A binder for this site on a thioredoxin fold domain-containing protein from Flammeovirga faces a mixed chemical problem. Greasy side chains on a helix and the neighbouring N-terminal loop lie among polar and charged ones, and covering the first kind risks cutting the second off from water.

The target sequence: MFTLPTKLIQLRNNNHLREILDNNQKVILDFSTDWCPPCRVMEGTIANLTFELEGKAIVVKVDPEKFKDIADQYKIKGIPYFVGVVDNIESGRAHGIVPIQQLKNMINE

The starting design, a 92-residue minibinder: SEEEEISEAFWFIANAILYAIEQGNDEMLKKILNSKEFKQLIEAFKENKELAKKLLKEGFKEFSEELKSQPDAEEKIKKLKEVMKMMEELAQ

Modelled complex:
Amino acid sequence: MFTLPTKLIQLRNNNHLREILDNNQKVILDFSTDWCPPCRVMEGTIANLTFELEGKAIVVKVDPEKFKDIADQYKIKGIPYFVGVVDNIESGRAHGIVPIQQLKNMINE
Amino acid sequence: SEEEEISEAFWFIANAILYAIEQGNDEMLKKILNSKEFKQLIEAFKENKELAKKLLKEGFKEFSEELKSQPDAEEKIKKLKEVMKMMEELAQ
């Protein structure tokens, strides 16, 4: 299997989410899909966010169509939707097209 | 497939580059271009030169069109062109 790494982690399964939250103090969950137009508008912002947060936090893309149970658990309404988690406690959320600083503020960065 | 993985990595990096250019954030642009992810993409491009040419052409076309309507469009497009040319040269 050929794989080139990116800084944006793609959620693989429900256990993967638990592993990420348990092993990383600060996490941003990015609820988005590949074809969603406002999600595409945010691609540059999210890509830059991952570079800015290197060594400080993990950004995880969650496809709410594939992970409906997780999306329901976080009560996601509309996409893109962003949830900050610090020490396994939700610390903030943001929705739609938002500035990169608002995303950093969700996890006190 | 290998081509899909390379394409996904390219568009991730290219979108980061575009955003940094749009924001005038030269520090972030330099960080992206010195990153492990960028270096690995260049190595994949060396092994896949025809795909690299296609992606660089498509990326420049799409992003220069997006930049045309912005303030300082000419300067931003020039910087985009310089980065794309550097990627092409590095992938030789």

The binder's first helix spans the target's loop and helix, with its second and third helices adding contacts alongside. Each trial edits the parent sequence, meaning the best design so far. All structures and binding changes here are computed predictions rather than measurements.

## Trial 1: A16F

Swap in A16F and the design ends up a far weaker predicted binder than the parent sequence. A16, in the first helix, nestles against target A47 and F51 while its backbone hydrogen-bonds to target N48. With phenylalanine, no reliable complex emerges, probably because the helices sit too close to admit a ring.

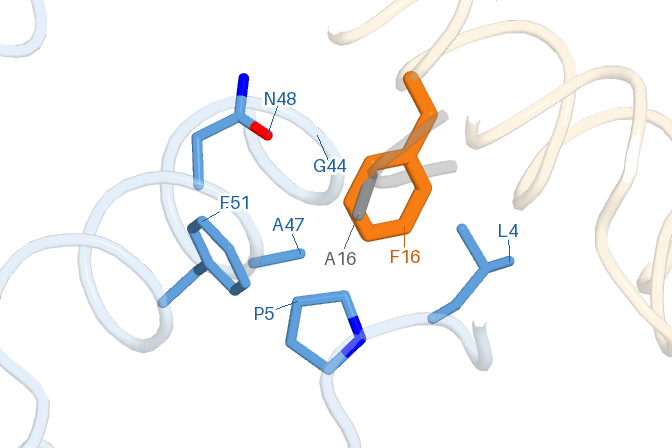
A16F near target A47, N48 and F51, with the old side chain gray, the new one orange and target residues blue. In every panel, a dashed line is a polar contact in that particular model; the text follows the consensus of the predictions, so the two can differ.

## Trial 2: F12S

With F12S, predicted binding goes down sharply. The binder's F12 reaches from the first helix to both the target's loop (T6, K7, L8) and its helix (A47, T50). A small, polar serine presumably cannot bridge that space, and the variant has no dependable placement.

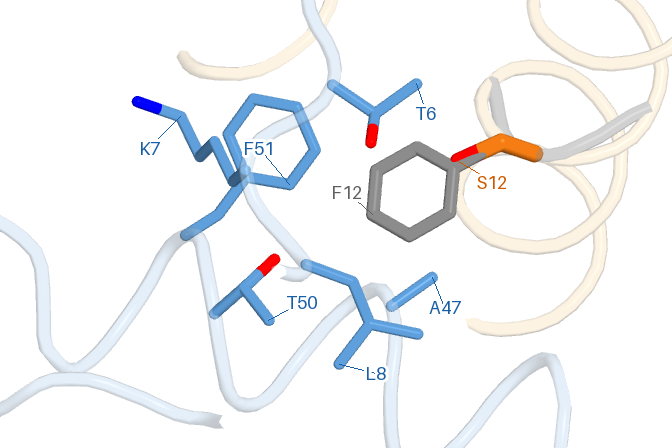
F12S laid onto the parent's pose, among target T6, K7, L8, A47, T50 and F51.

## Trial 3: F12L

As I read the prediction, F12L is a large loss for binding. Leucine keeps the position hydrophobic, yet the docking again becomes uncertain. Greasiness alone seems insufficient, which suggests that the ring's size and flat shape matter.

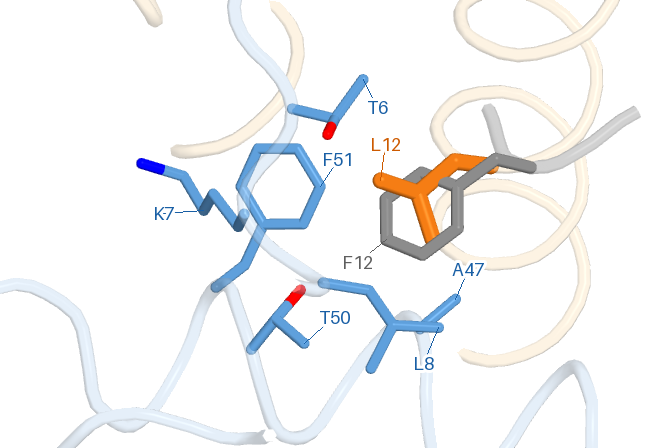
F12L with target T6, K7, L8, A47, T50 and F51.

## Trial 4: Y19L

According to the prediction, the Y19L variant binds far worse than the parent sequence. Y19, further along the first helix, lies across target G44, T45 and N48. Glycine leaves an open patch on a helix that a flat ring can cover. Branched leucine may fit it poorly, and no convincing arrangement is found.

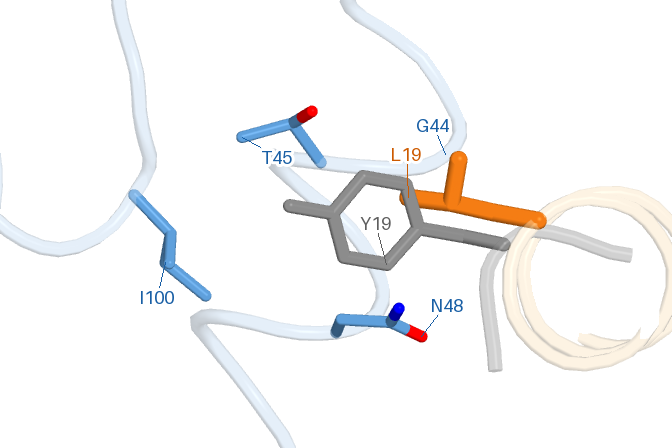
Y19L beside target G44, T45, N48 and I100.

## Trial 5: W11K

W11K is predicted to make the binder better at holding the target. The first-helix tryptophan has no consistent partner, whereas lysine forms a salt bridge with target E43, a plausible source of the gain. Next door, binder F12 also picks up target F51. W11K joins the parent sequence.

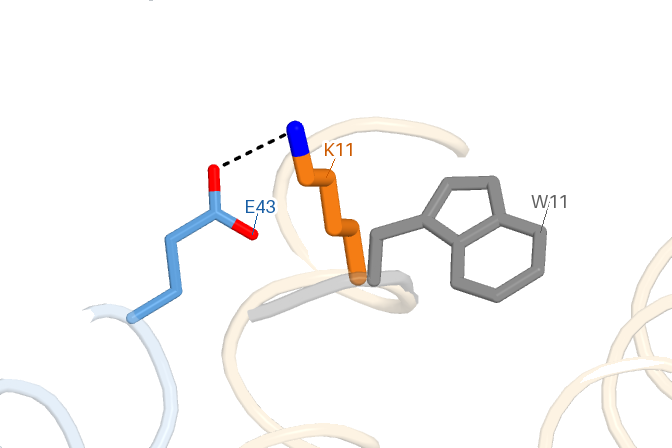
W11K and target E43.

## Trial 6: A9M and Y19W

Swap in A9M and Y19W together and modelled binding ends up far weaker. In the parent's first helix, A9 touches target L4 and Y19 covers target G44, T45 and N48. Both replacements add bulk, and the binder can no longer be placed reliably. Either or both could be responsible.

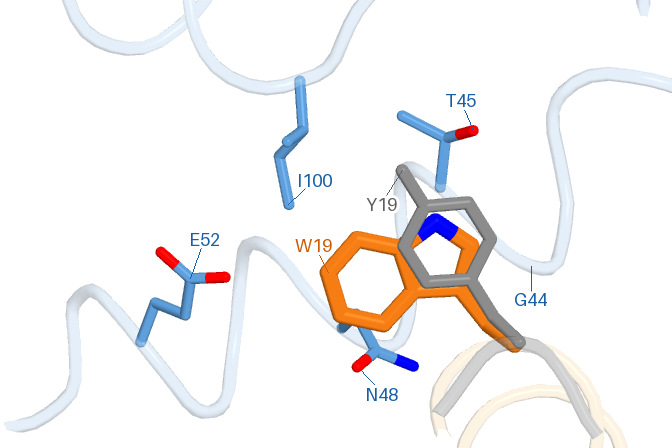
Y19W laid onto the parent's pose, near target G44, T45, N48, E52 and I100.

## Trial 7: E2D

With E2D, predicted binding more or less stays put. Glutamate at the start of the first helix rests against target F2, and the shorter aspartate keeps the charge but gives up that contact. The contact looks dispensable, but the edit is not carried forward.

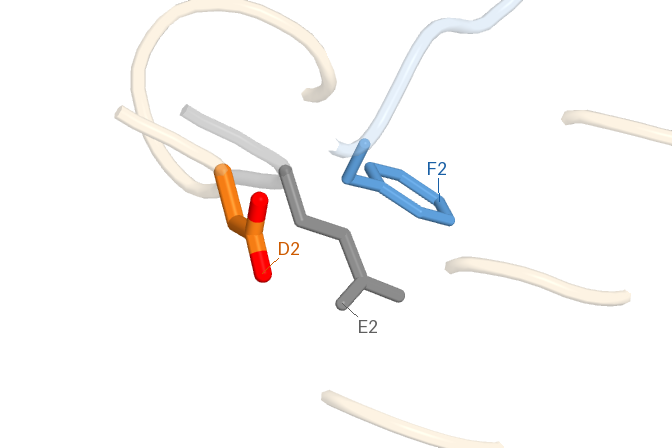
E2D beside target F2.

## Trial 8: A16V

The way I see it, A16V is a major loss for predicted binding. Valine is much smaller than phenylalanine, but it branches right beside the backbone. Even that seems too much where alanine meets target A47 and F51, and the complex becomes uncertain.

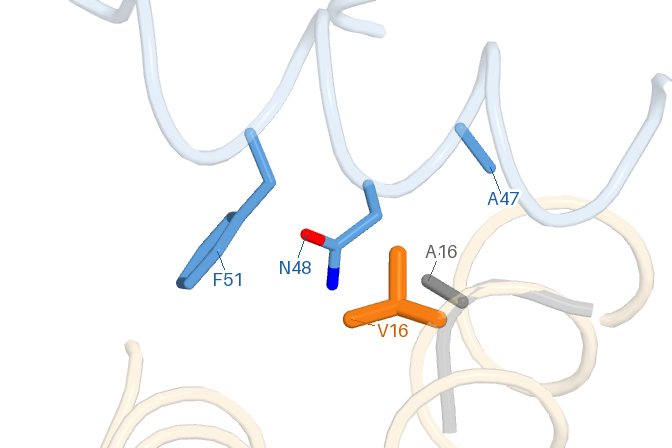
A16V with target A47, N48 and F51.

## Trial 9: E37N

The E37N variant is predicted to bind far worse than the parent sequence. E37, in the third helix, touches target T6 and K7 and forms a salt bridge with the latter. Neutral asparagine touches target T6 and F51 instead. Binder E5 and E8 now pair with K7, but the first helix loses contacts with target F2, L4 and T6. The original bridge may help keep the binder aligned.

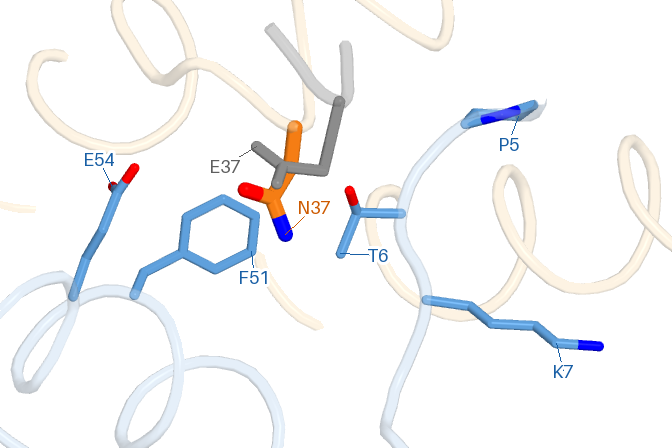
E37N among target P5, T6, K7, F51 and E54.

## Trial 10: I6S

According to the prediction, I6S makes the binder worse at holding the target. This first-helix isoleucine lies against target F2 and L4, greasy partners that serine fails to engage. Binder E2 also loses target F2 and binder F12 loses target T50, although binder E37 gains target P5. Lost hydrophobic cover probably explains the decline.

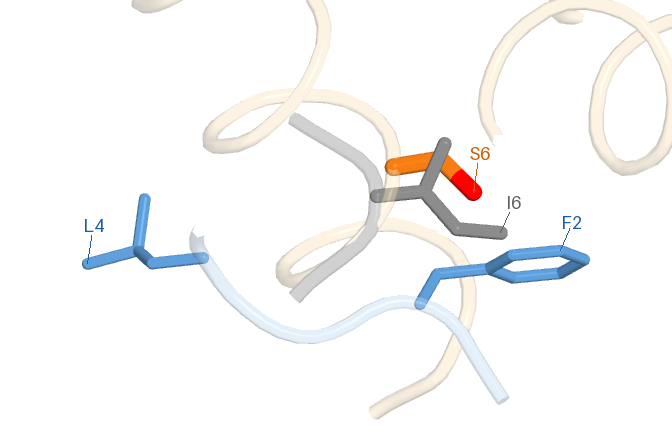
I6S next to target F2 and L4.

## Trial 11: S35E

Swap in S35E and the expected result is a much weaker binder. S35, in the loop between the binder's second and third helices, sits against target F51. Glutamate would bring length and charge to that ring, with acidic target E54 nearby, perhaps explaining why no trustworthy docking appears.

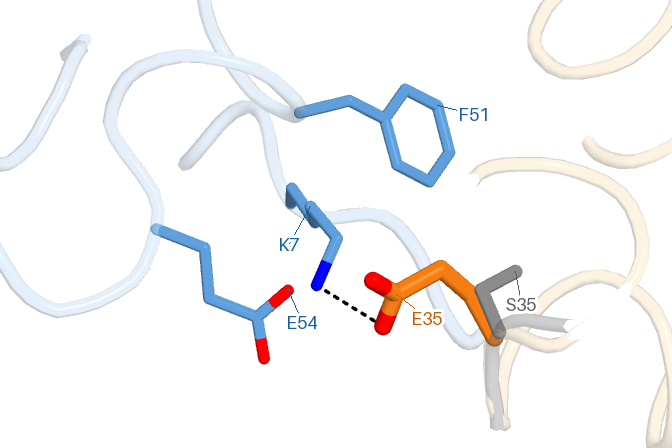
S35E near target K7, F51 and E54.

## Trial 12: E37W

With E37W, computed binding goes down steeply. Tryptophan cannot replace glutamate's salt bridge to target K7, and the binder's position is left unclear. Small and large neutral replacements both fare badly, pointing to a role for the negative charge.

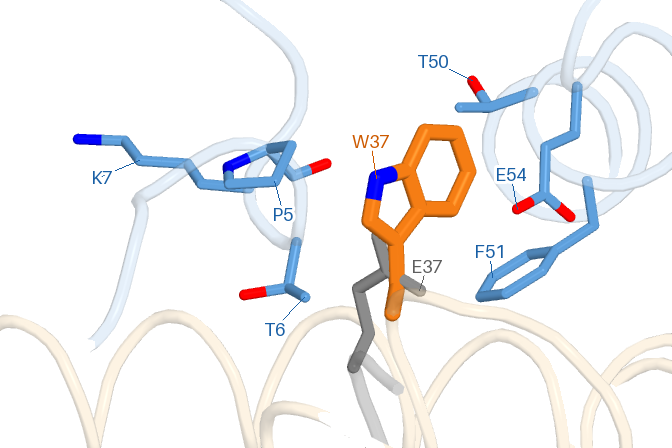
E37W with target P5, T6, K7, T50, F51 and E54.

## Trial 13: F12N

I read F12N as a heavy loss for modelled binding. The parent's ring touches target T6, K7, L8, A47, T50 and F51, while the asparagine variant finds no assured fit. Like serine and leucine, it probably lacks the broad face this spot calls for.

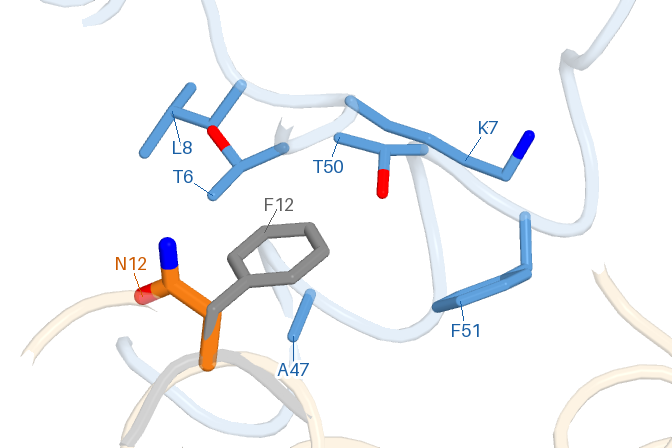
F12N laid onto the parent's pose, with target T6, K7, L8, A47, T50 and F51.

## Trial 14: M28F

In the prediction, the M28F variant binds far worse than the parent sequence. M28, in the second helix, leans on target F51 and E52. Methionine can bend around its neighbours in ways a rigid ring cannot, which may be why the variant yields no reliable complex.

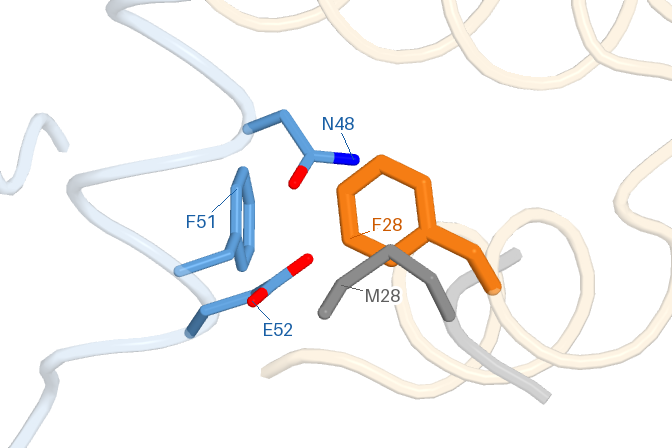
M28F beside target N48, F51 and E52.

## Trial 15: E5A and K31R

Together, E5A and K31R are predicted to make the binder better at holding the target. In the first helix, alanine keeps glutamate's contact with target F2 without putting a charge beside the ring. In the second, arginine keeps lysine's hydrogen bond to the backbone of target F51 and adds a salt bridge to target E54. Binder E37 also gains target P5. Neither edit can be credited alone, and both enter the parent sequence.

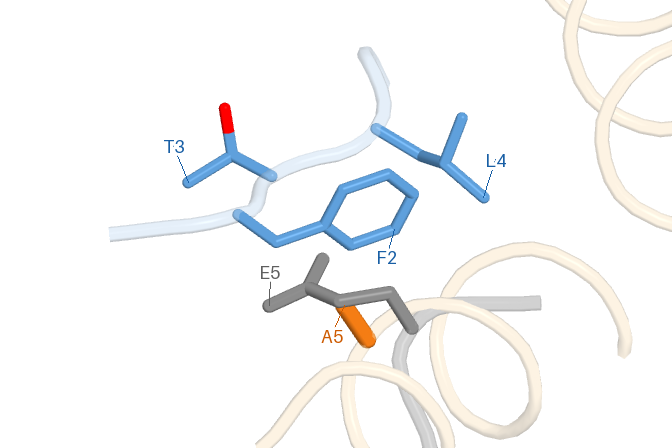
E5A with target F2, T3 and L4.

## Trial 16: E8S and Y19Q

Swap in E8S and Y19Q and predicted binding ends up far weaker. Position 8, in the first helix, has no regular target contact before or after. Q19 still reaches target G44, T45 and N48, but binder A16 loses its backbone hydrogen bond to N48, and binder E37 loses target P5. The missing ring is a reasonable suspect, though the pair does not isolate it.

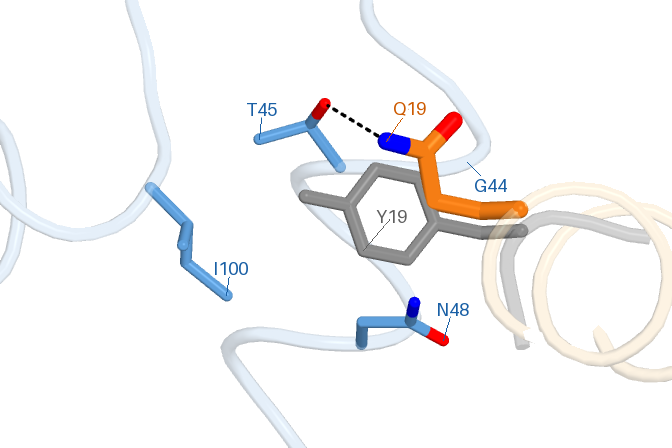
Y19Q near target G44, T45, N48 and I100.

## Trial 17: A16I

With A16I, expected binding goes far down. Isoleucine puts a branched chain where alanine fits against target A47 and F51 and bonds through its backbone to N48. The docking turns uncertain, consistent with the crowding inferred for valine and phenylalanine.

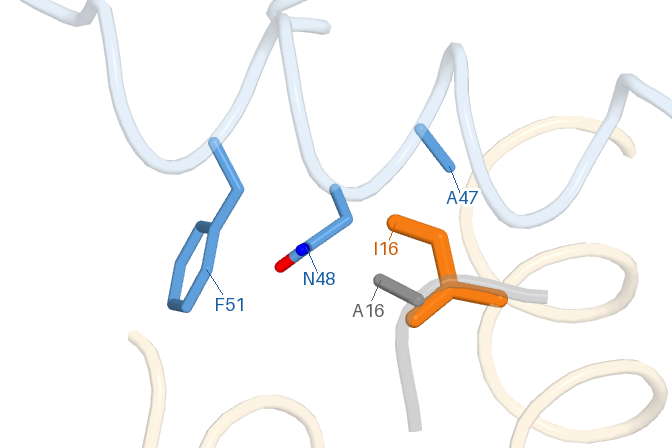
A16I beside target A47, N48 and F51.

## Trial 18: A20N

The way I see it, A20N is a gain for predicted binding. This first-helix alanine only grazes target N48, whereas asparagine hydrogen-bonds to it. Amides can both donate and accept hydrogen bonds, so they pair naturally. The new bond appears to outweigh two losses: binder A16's backbone bond to N48 and binder E37's contact with target P5. A20N is carried forward.

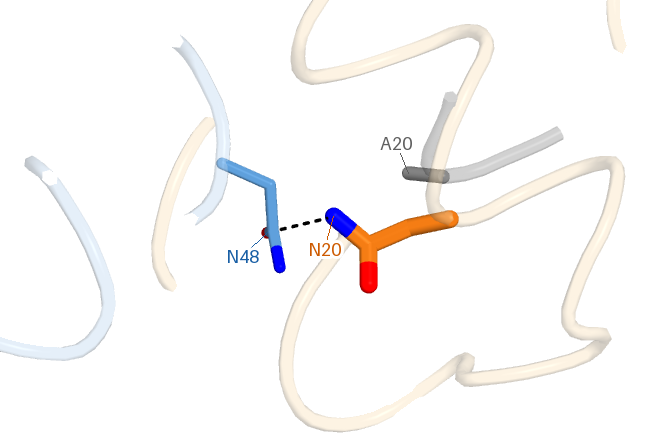
A20N and target N48.

## Trial 19: A16I alongside N20

The A16I variant is predicted to bind far worse than the updated parent sequence. This time a complex can be read, with isoleucine touching target N48 as well as A47 and F51. However, binder E2, F12 and E37 lose their packing against target F2, L8 and K7, respectively, and E37 approaches the like-charged target E54. Binder N15 and A44 gain contacts with target G44 and F2, suggesting that the extra bulk shifts the whole interface.

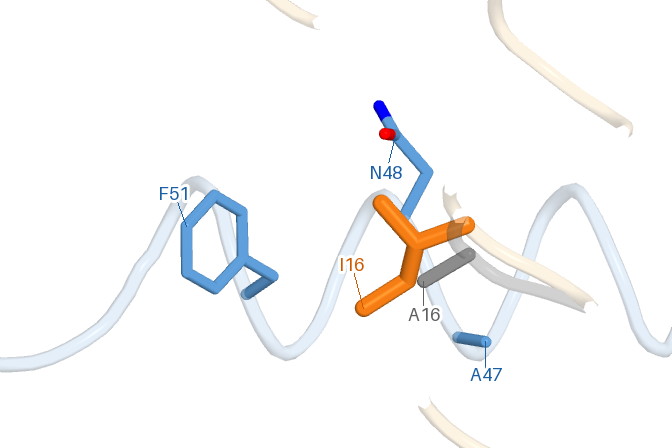
A16I with target A47, N48 and F51 around it.

## The resulting design

The best design carries E5A, W11K, A20N and K31R: SEEEAISEAFKFIANAILYNIEQGNDEMLKRILNSKEFKQLIEAFKENKELAKKLLKEGFKEFSEELKSQPDAEEKIKKLKEVMKMMEELAQ

It is predicted to bind far better than the starting design, and its interface is modelled with confidence.

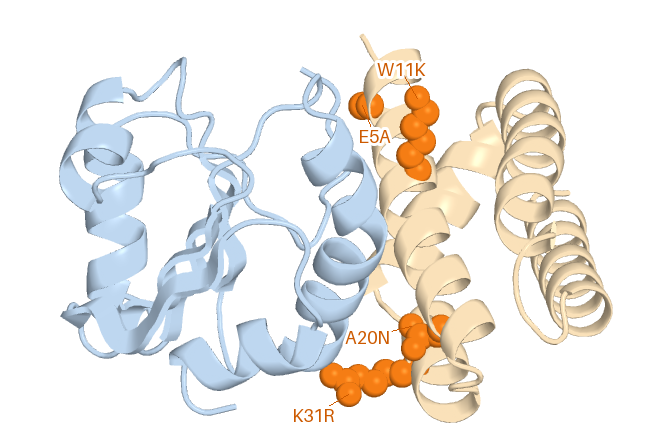
The whole final complex, with the target pale blue, the binder pale orange and side chains that differ from the start as orange spheres.

## What this target wants

The predictions favor a closely fitted first helix on the binder: phenylalanine at 12 to span the target's loop and helix, a small alanine at 16, and tyrosine at 19 over target G44. A hydrophobic residue at binder position 6 suits the target's N-terminal loop, while binder M28, I32 and S35 gather around target F51.

Around that core, the predictions favor matched polar partners, with binder E37 facing target K7 and binder N20 facing target N48. Lysine at 11 is favored over tryptophan, as is the A5 and R31 pair over the original residues. The salt bridges from K11 and R31 are not evident in the final model, however, so those pairings are less certain than the predicted gains.

The changes to avoid in the binder, by these predictions, are added bulk at 16, replacement of the rings at 12 and 19, a small polar residue at 6, a rigid ring at 28, glutamate at 35 and loss of the negative charge at 37.